Editing a minibinder against a Clostridium Mov34/MPN/PAD-1 family protein

The target is a Mov34/MPN/PAD-1 family protein from Clostridium, possibly a single domain of it: MKDVVYVDLKYRIDDINFIINKDVIIKLNEYKQKYYSDPESGGLLLGRTDIHGNTKIIDITVPLEGDIQSRFRFLRKSNKHKDILAEAKKRCLYFKGNWHTHPINIPNPSWVDIMSWRKTLKNCKPGESRYAFFIIIGIAEIRVWSGDINTKEIKEAKLI

The starting binder is a 64-residue minibinder: QISEELLEAMREMLEVGKKEAREYKRNGRSPEFEEMVYEVLEDWGYEVTDEVKEMLKKYMEQLD

In silico complex, binder last:
Amino acid sequence: MKDVVYVDLKYRIDDINFIINKDVIIKLNEYKQKYYSDPESGGLLLGRTDIHGNTKIIDITVPLEGDIQSRFRFLRKSNKHKDILAEAKKRCLYFKGNWHTHPINIPNPSWVDIMSWRKTLKNCKPGESRYAFFIIIGIAEIRVWSGDINTKEIKEAKLI
Amino acid sequence: QISEELLEAMREMLEVGKKEAREYKRNGRSPEFEEMVYEVLEDWGYEVTDEVKEMLKKYMEQLD
Repeated sequence: MKDVVYVDLKYRIDDINFIINKDVIIKLNEYKQKYYSDPESGGLLLGRTDIHGNTKIIDITVPLEGDIQSRFRFLRKSNKHKDILAEAKKRCLYFKGNWHTHPINIPNPSWVDIMSWRKTLKNCKPGESRYAFFIIIGIAEIRVWSGDINTKEIKEAKLI
Repeated sequence: QISEELLEAMREMLEVGKKEAREYKRNGRSPEFEEMVYEVLEDWGYEVTDEVKEMLKKYMEQLD
């Protein structure tokens, strides 16, 4: 592996920014699904949104004992995820969406991913945030989608 | 008897996954797609009864 310099990744959705902190990028790359036979990993996105709607991901959760990790899906089944969210809130870090891995250079969401994202949006409380974000970690690229909590529209954010 | 919530979830799932369902059927692998549907339904807290399985099997048989 080459010496890699990690920097924040910045994406655009309409007139707002979505930023992944470099420390989070390092963490996500540790879970990269290099081979098709590797289990899918995933977790929650934790961060803050400013008054202008710009969101920065500062931390993530990672797979926990009791979670389901298979070749085609990751399911957060452990009841410890709620405790982690409560502790994150004490650090002023809030739920912003989720992430998972694909063993593909440039990842696309599967039909299972789309259904899971729709369910996540249905469970979000109106008025707390406008968007939830969904990250897929591929072998070569990290791709991001936004979901509008009110309209349920899902669209890809553009890397900038 | 299948709940209205489960019926709606199945309808949405099959609409979103229709392309994949067709691909699996074309390759003679319908049971693999069906198993994926059962796993997702169970993940979401639904009981996958024989009635649910028969409904999906009929859908796959009629899928063009």

All structures and binding outcomes described here are computational predictions, and none has been measured.

The first mutant carries Glu20→Arg in the binder's first helix, where the glutamate lies against the target's Trp111. Predicted affinity decreases sharply. The mutant cannot be placed reliably on the target, so there are no new contacts to inspect. Arginine is longer and opposite in charge, and either property may suit this spot poorly. The starting design remains the parent sequence, on which the next edit is made.

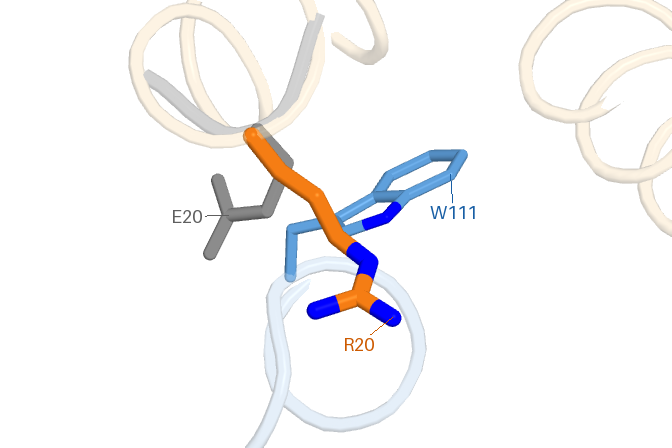
Glu20→Arg overlaid on the parent's pose near the target's Trp111, with the old side chain in gray, the new one in orange and the target in blue. The close-ups each come from a single predicted structure, whose polar contacts are dashed; the description keeps to bonds found in a majority of the models.

Phe33→Met, in the binder's second helix, replaces a ring that also rests on the target's Trp111. The modelled interface deteriorates, and no dependable binding arrangement emerges. A flexible methionine probably supports the tryptophan less well than a rigid aromatic ring does. Phe33 stays.

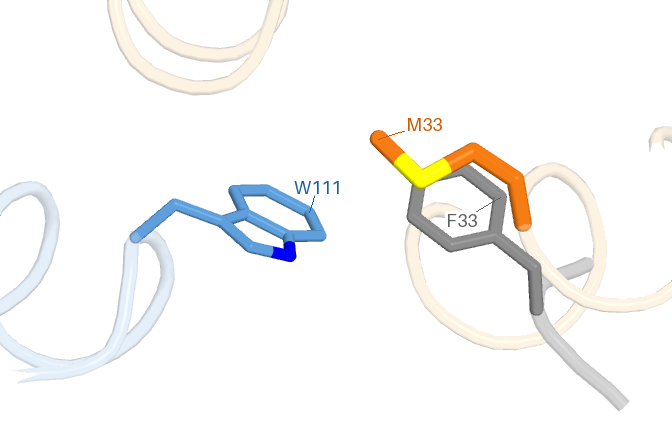
Phe33→Met beside the target's Trp111.

Ala9→Val alters a first-helix residue that only grazes the target's Met115. Predicted affinity increases, and this mutant becomes the parent sequence. Valine offers more hydrophobic surface, but its contact with Met115 is just as marginal, so the contacts do not explain the gain.

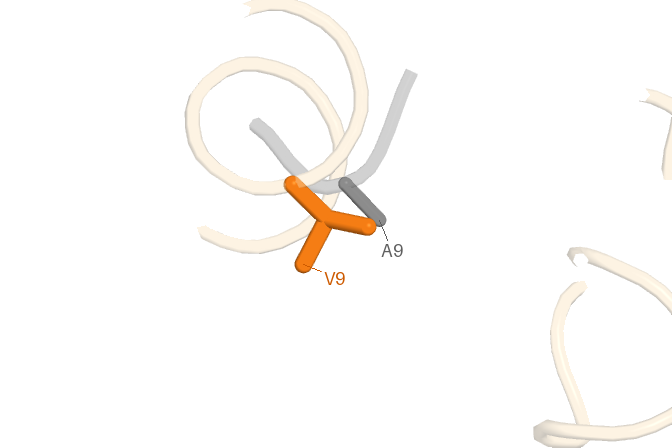
Ala9→Val, with no target residue near enough to be drawn.

Further along that helix, Gly17→Trp exchanges the smallest residue for the largest at a site that lightly touches the target's Trp111. The modelled interface deteriorates badly, and the edit is dropped. No trustworthy pose is found. A bulky side chain here may disturb the way Trp111 settles against the binder.

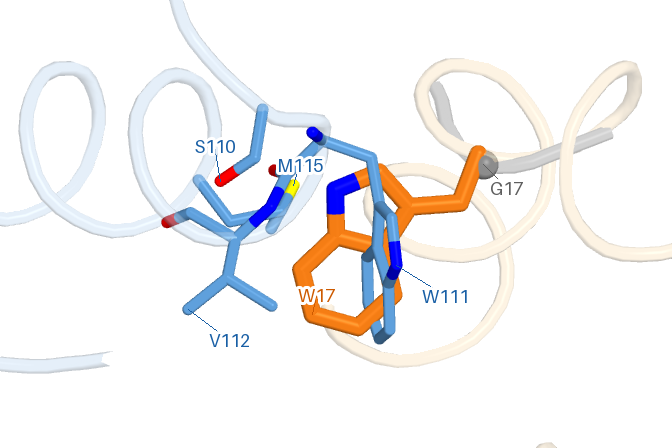
Gly17→Trp overlaid on the parent's pose, with the target's Ser110, Trp111, Val112 and Met115.

The next mutant combines Tyr24→Met + Met36→Gln + Asp64→Gln. Met36, in the second helix, leans on the target's Trp111, while Tyr24 in the first helix and Asp64 at the chain's end make no lasting target contact. The modelled interface improves, and all three edits enter the parent sequence. Gln36 forms a hydrogen bond to Trp111, the other two positions remain out of contact, and the binder's Glu12 loses its salt bridge to the target's Lys122. The hydrogen bond is a plausible cause, but this mutant alone cannot separate the three edits.

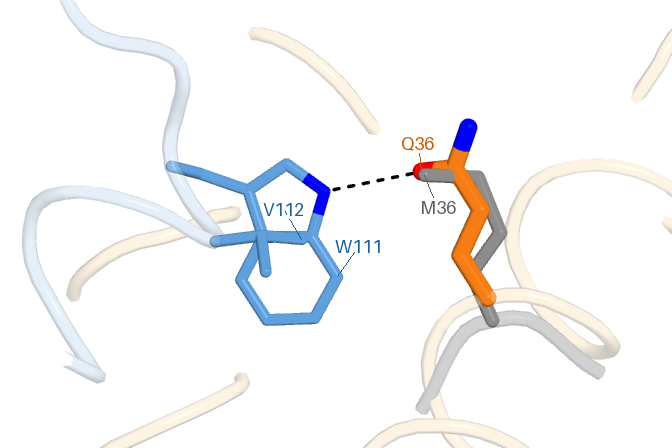
Met36→Gln with the target's Trp111 and Val112.

Glu51→Ala removes a charge from the third helix, at a position with no regular target contact. Predicted affinity is essentially unchanged, so the parent sequence stands. The alanine does not engage the target either. The salt bridge from the binder's Glu12 to the target's Lys122 returns without evident benefit.

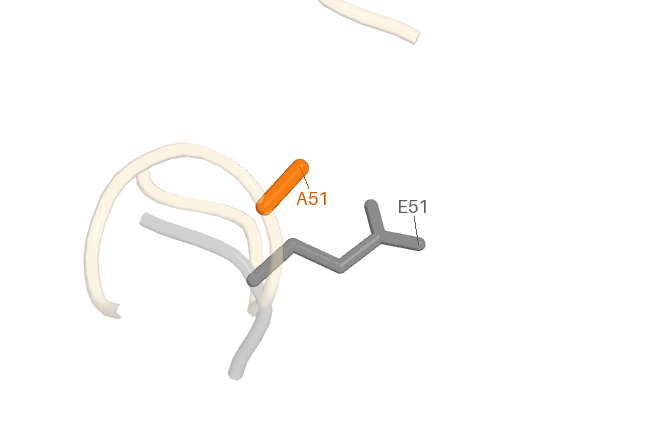
Glu51→Ala, with no target residue within drawing distance.

Gly17→Asp puts a short, acidic side chain where glycine brushes the target's Trp111. The result is a large decrease in predicted affinity, with no reliable placement of the binder. A carboxylate is costly to shield from water, and here it may also crowd the tryptophan. The glycine is retained.

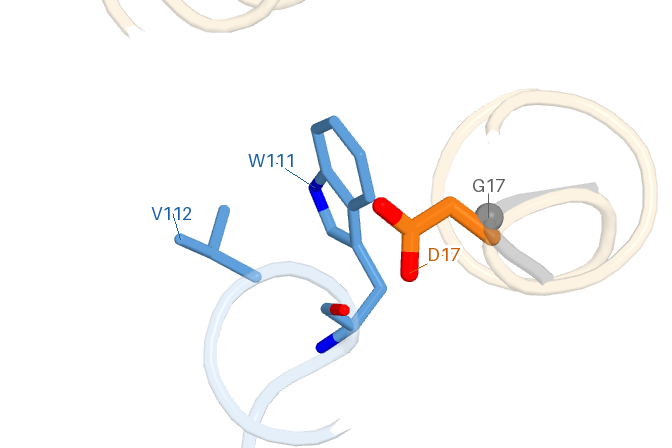
Gly17→Asp overlaid on the parent's pose, near the target's Trp111 and Val112.

Asp43→Glu lengthens a second-helix side chain that has no persistent target contact in the current parent sequence. The modelled interface holds level, and the edit is not kept. Glu43 does reach the target, forming a salt bridge with Arg73 and lying against Leu75. The binder's Glu12 also pairs with the target's Lys122, and its Glu20 hydrogen-bonds to the backbone of the target's Trp111. Such polar contacts may do little more than replace interactions with water.

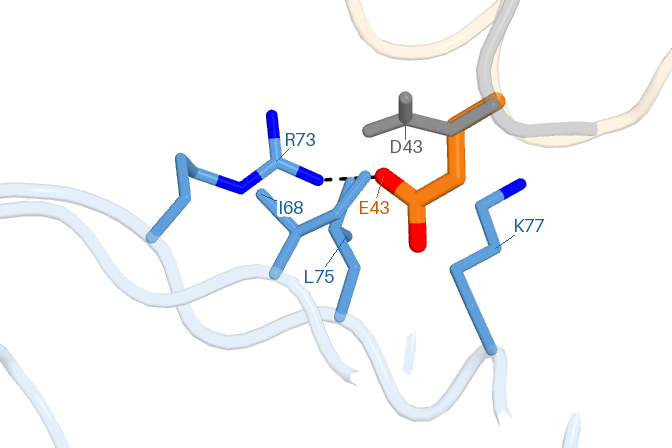
Asp43→Glu with the target's Ile68, Arg73, Leu75 and Lys77.

Val37→Ala trims a second-helix residue that presses against the target's Trp111. Predicted affinity increases, and Ala37 joins the parent sequence. The alanine only skims the tryptophan, so the gain comes with less direct contact. The smaller side chain may let Trp111 sit more comfortably, and alanine's stronger preference for helices could also contribute.

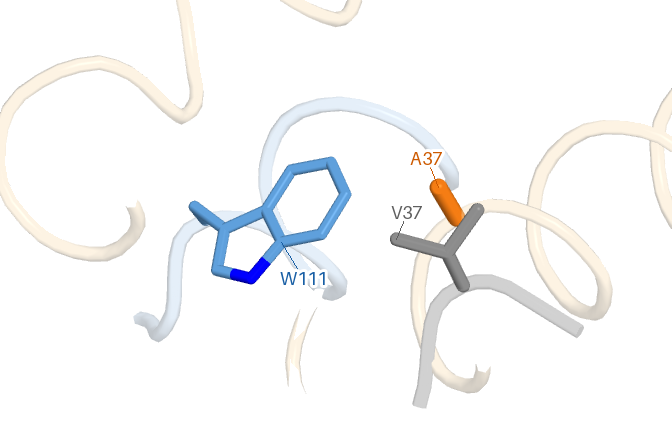
Val37→Ala next to the target's Trp111.

Trp44→Met changes a second-helix residue that lies across the target's Met115, Arg118, Lys119 and Lys122 and hydrogen-bonds to the backbone of Met115. Here the modelled interface deteriorates severely, leaving no credible pose. Methionine is hydrophobic but lacks both the broad ring and the side-chain hydrogen-bond donor, and either loss could be responsible. The parent sequence keeps Trp44.

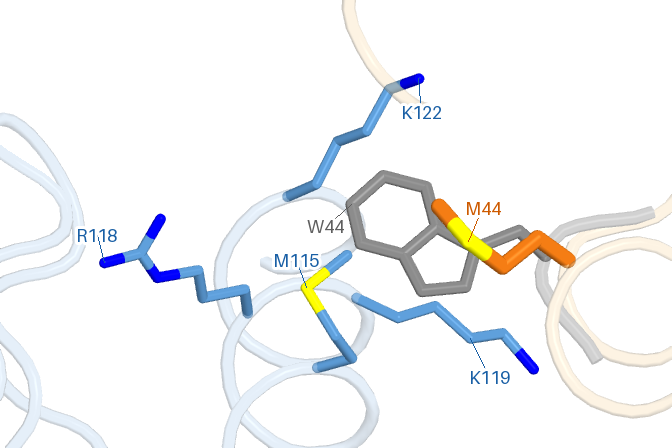
Trp44→Met overlaid on the parent's pose, with the target's Met115, Arg118, Lys119 and Lys122.

Early in the second helix, Ser30→Val replaces a serine that has no stable contact with the target. Predicted affinity hardly moves. Valine finds no partner on the target either, which probably explains the indifference, and the edit is set aside.

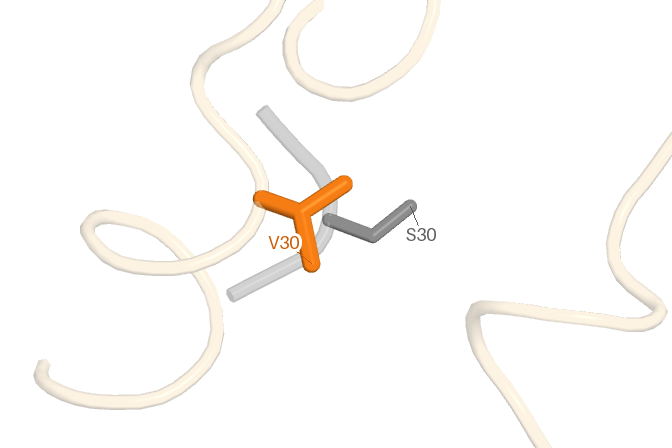
Ser30→Val, with no target residue close enough to show.

Gln36→Met restores the starting residue where glutamine both touches and hydrogen-bonds to the target's Trp111. Predicted affinity decreases, so Gln36 stays. Methionine contacts the target's Trp111 and Val112 but makes no hydrogen bond. The binder's Val40 loses contact with the target's Trp111 and Met115, and its Asp43 trades a backbone hydrogen bond to the target's Lys119 for contact with Leu75. New salt bridges from the binder's Glu12 and Glu15 to the target's Lys122 and Arg118 do not compensate. Because this reversal isolates position 36, it supports a role for glutamine in the earlier triple mutant, probably through its bond to Trp111.

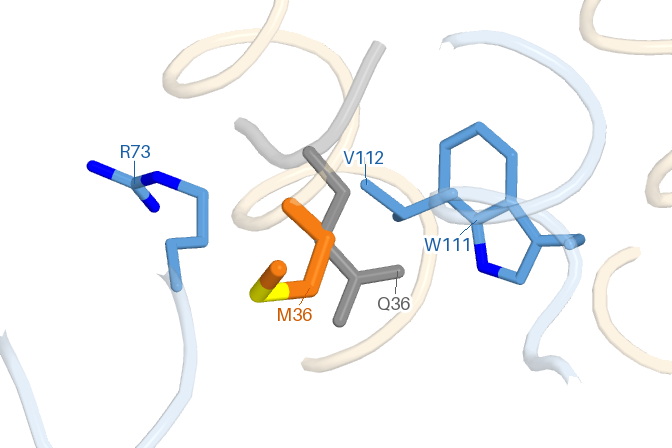
Gln36→Met with the target's Arg73, Trp111 and Val112.

Gly17→Trp now recurs in a parent sequence that has acquired Met24, Gln36, Ala37 and Gln64, with the glycine still just touching the target's Trp111. The modelled interface deteriorates, though less severely than before, and the edit is discarded. This time a pose emerges, with Trp17 against Trp111, while the binder's Glu20 gains contact with the target's Ser110 and a hydrogen bond to the Trp111 backbone. The intervening edits may make bulk easier to accommodate, but leaving the space open still appears preferable.

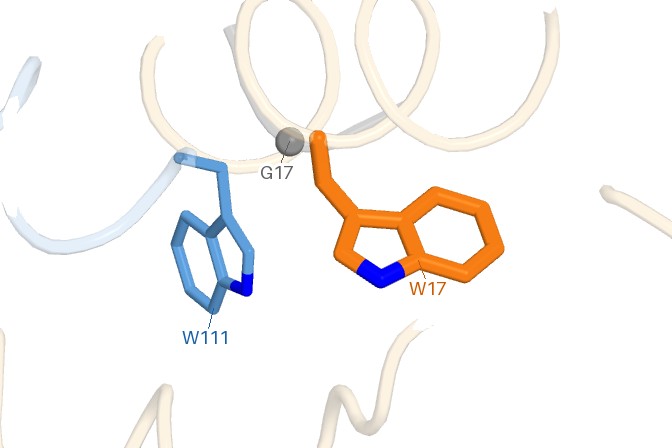
Gly17→Trp beside the target's Trp111.

In the loop after the second helix, Tyr46→Met replaces a ring in glancing contact with the target's Lys122. There is no appreciable change in predicted affinity, and Tyr46 remains. Met46 has no sustained target contact, while the binder's Ala37 settles more closely against the target's Trp111. The tyrosine's light touch seems to contribute little.

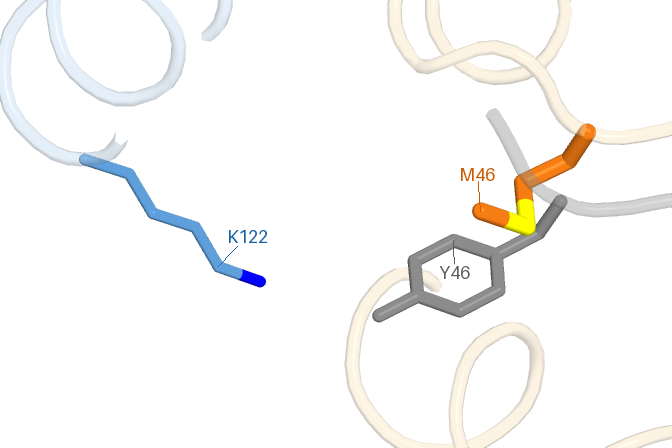
Tyr46→Met near the target's Lys122.

Glu42→Arg reverses a charge at a second-helix site with no consistent target contact. The modelled interface fares about the same, and the parent sequence is unchanged. Arginine also stays clear of the target, so the sign of this charge probably matters little.

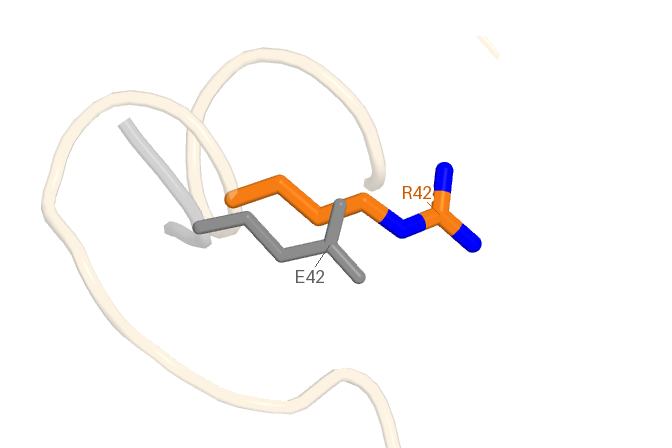
Glu42→Arg, with no target residue near enough to appear.

Trp44→Tyr alters the binder residue that spans the target's Met115, Arg118, Lys119 and Lys122 and bonds to the Met115 backbone. Predicted affinity stays roughly level, so Trp44 is kept. Tyrosine covers less of the target, resting on Met115 and Lys119, but it hydrogen-bonds to the backbone of both, and the binder's Glu12 regains its salt bridge to the target's Lys122. Set beside the methionine result, this suggests that the position needs an aromatic ring, a hydrogen-bonding group or both.

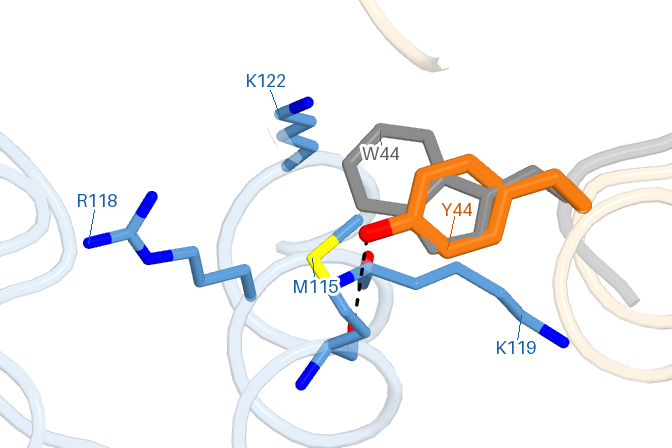
Trp44→Tyr with the target's Met115, Arg118, Lys119 and Lys122.

The best design overall carries Ala9→Val + Tyr24→Met + Met36→Gln + Val37→Ala + Asp64→Gln. Its interface is modelled with confidence and is greatly improved over the start. Its sequence is: QISEELLEVMREMLEVGKKEAREMKRNGRSPEFEEQAYEVLEDWGYEVTDEVKEMLKKYMEQLQ

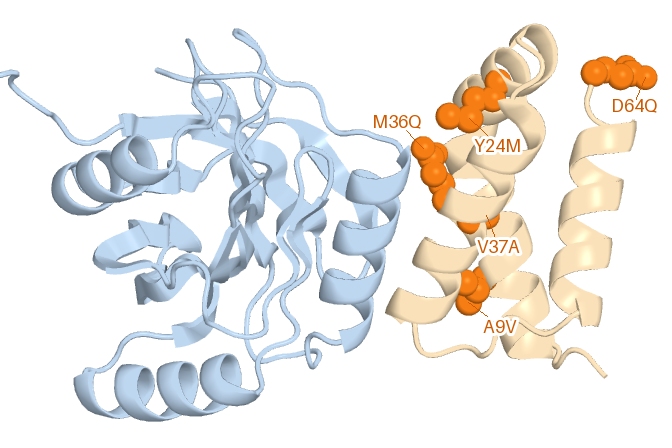
The final complex, with the target in pale blue, the binder in pale orange and the side chains that differ from the start as orange spheres.

The predictions favor a binder whose first two helices enclose the target's Trp111 and cover the nearby Met115. The binder's Met13, Val16 and Val40 supply hydrophobic contact to both, although none of these was varied. Around Trp111, the preferred binder residues are aromatic Phe33 over methionine, hydrogen-bonding Gln36 over methionine, Glu20 over arginine, and small Ala37 over valine. Position 17 is best left as glycine, since both a bulky and an acidic replacement decrease predicted affinity. Valine is favored at position 9, for reasons the contacts do not reveal.

At binder position 44, the predictions favor an aromatic side chain that can hydrogen-bond to the target's backbone, with tryptophan or tyrosine serving and methionine to be avoided. Around this core, the binder's acidic Glu5, Glu12, Glu39 and Asp43 pair with the target's Lys122, Arg118, Arg73 and Lys119, respectively. Mutants with extra salt bridges show no predicted gain, and neither do single edits away from the interface at positions 30, 42 and 51. The modelled interface appears to depend most on a close, uncrowded fit around the target's Trp111 and a suitable ring beside its Met115.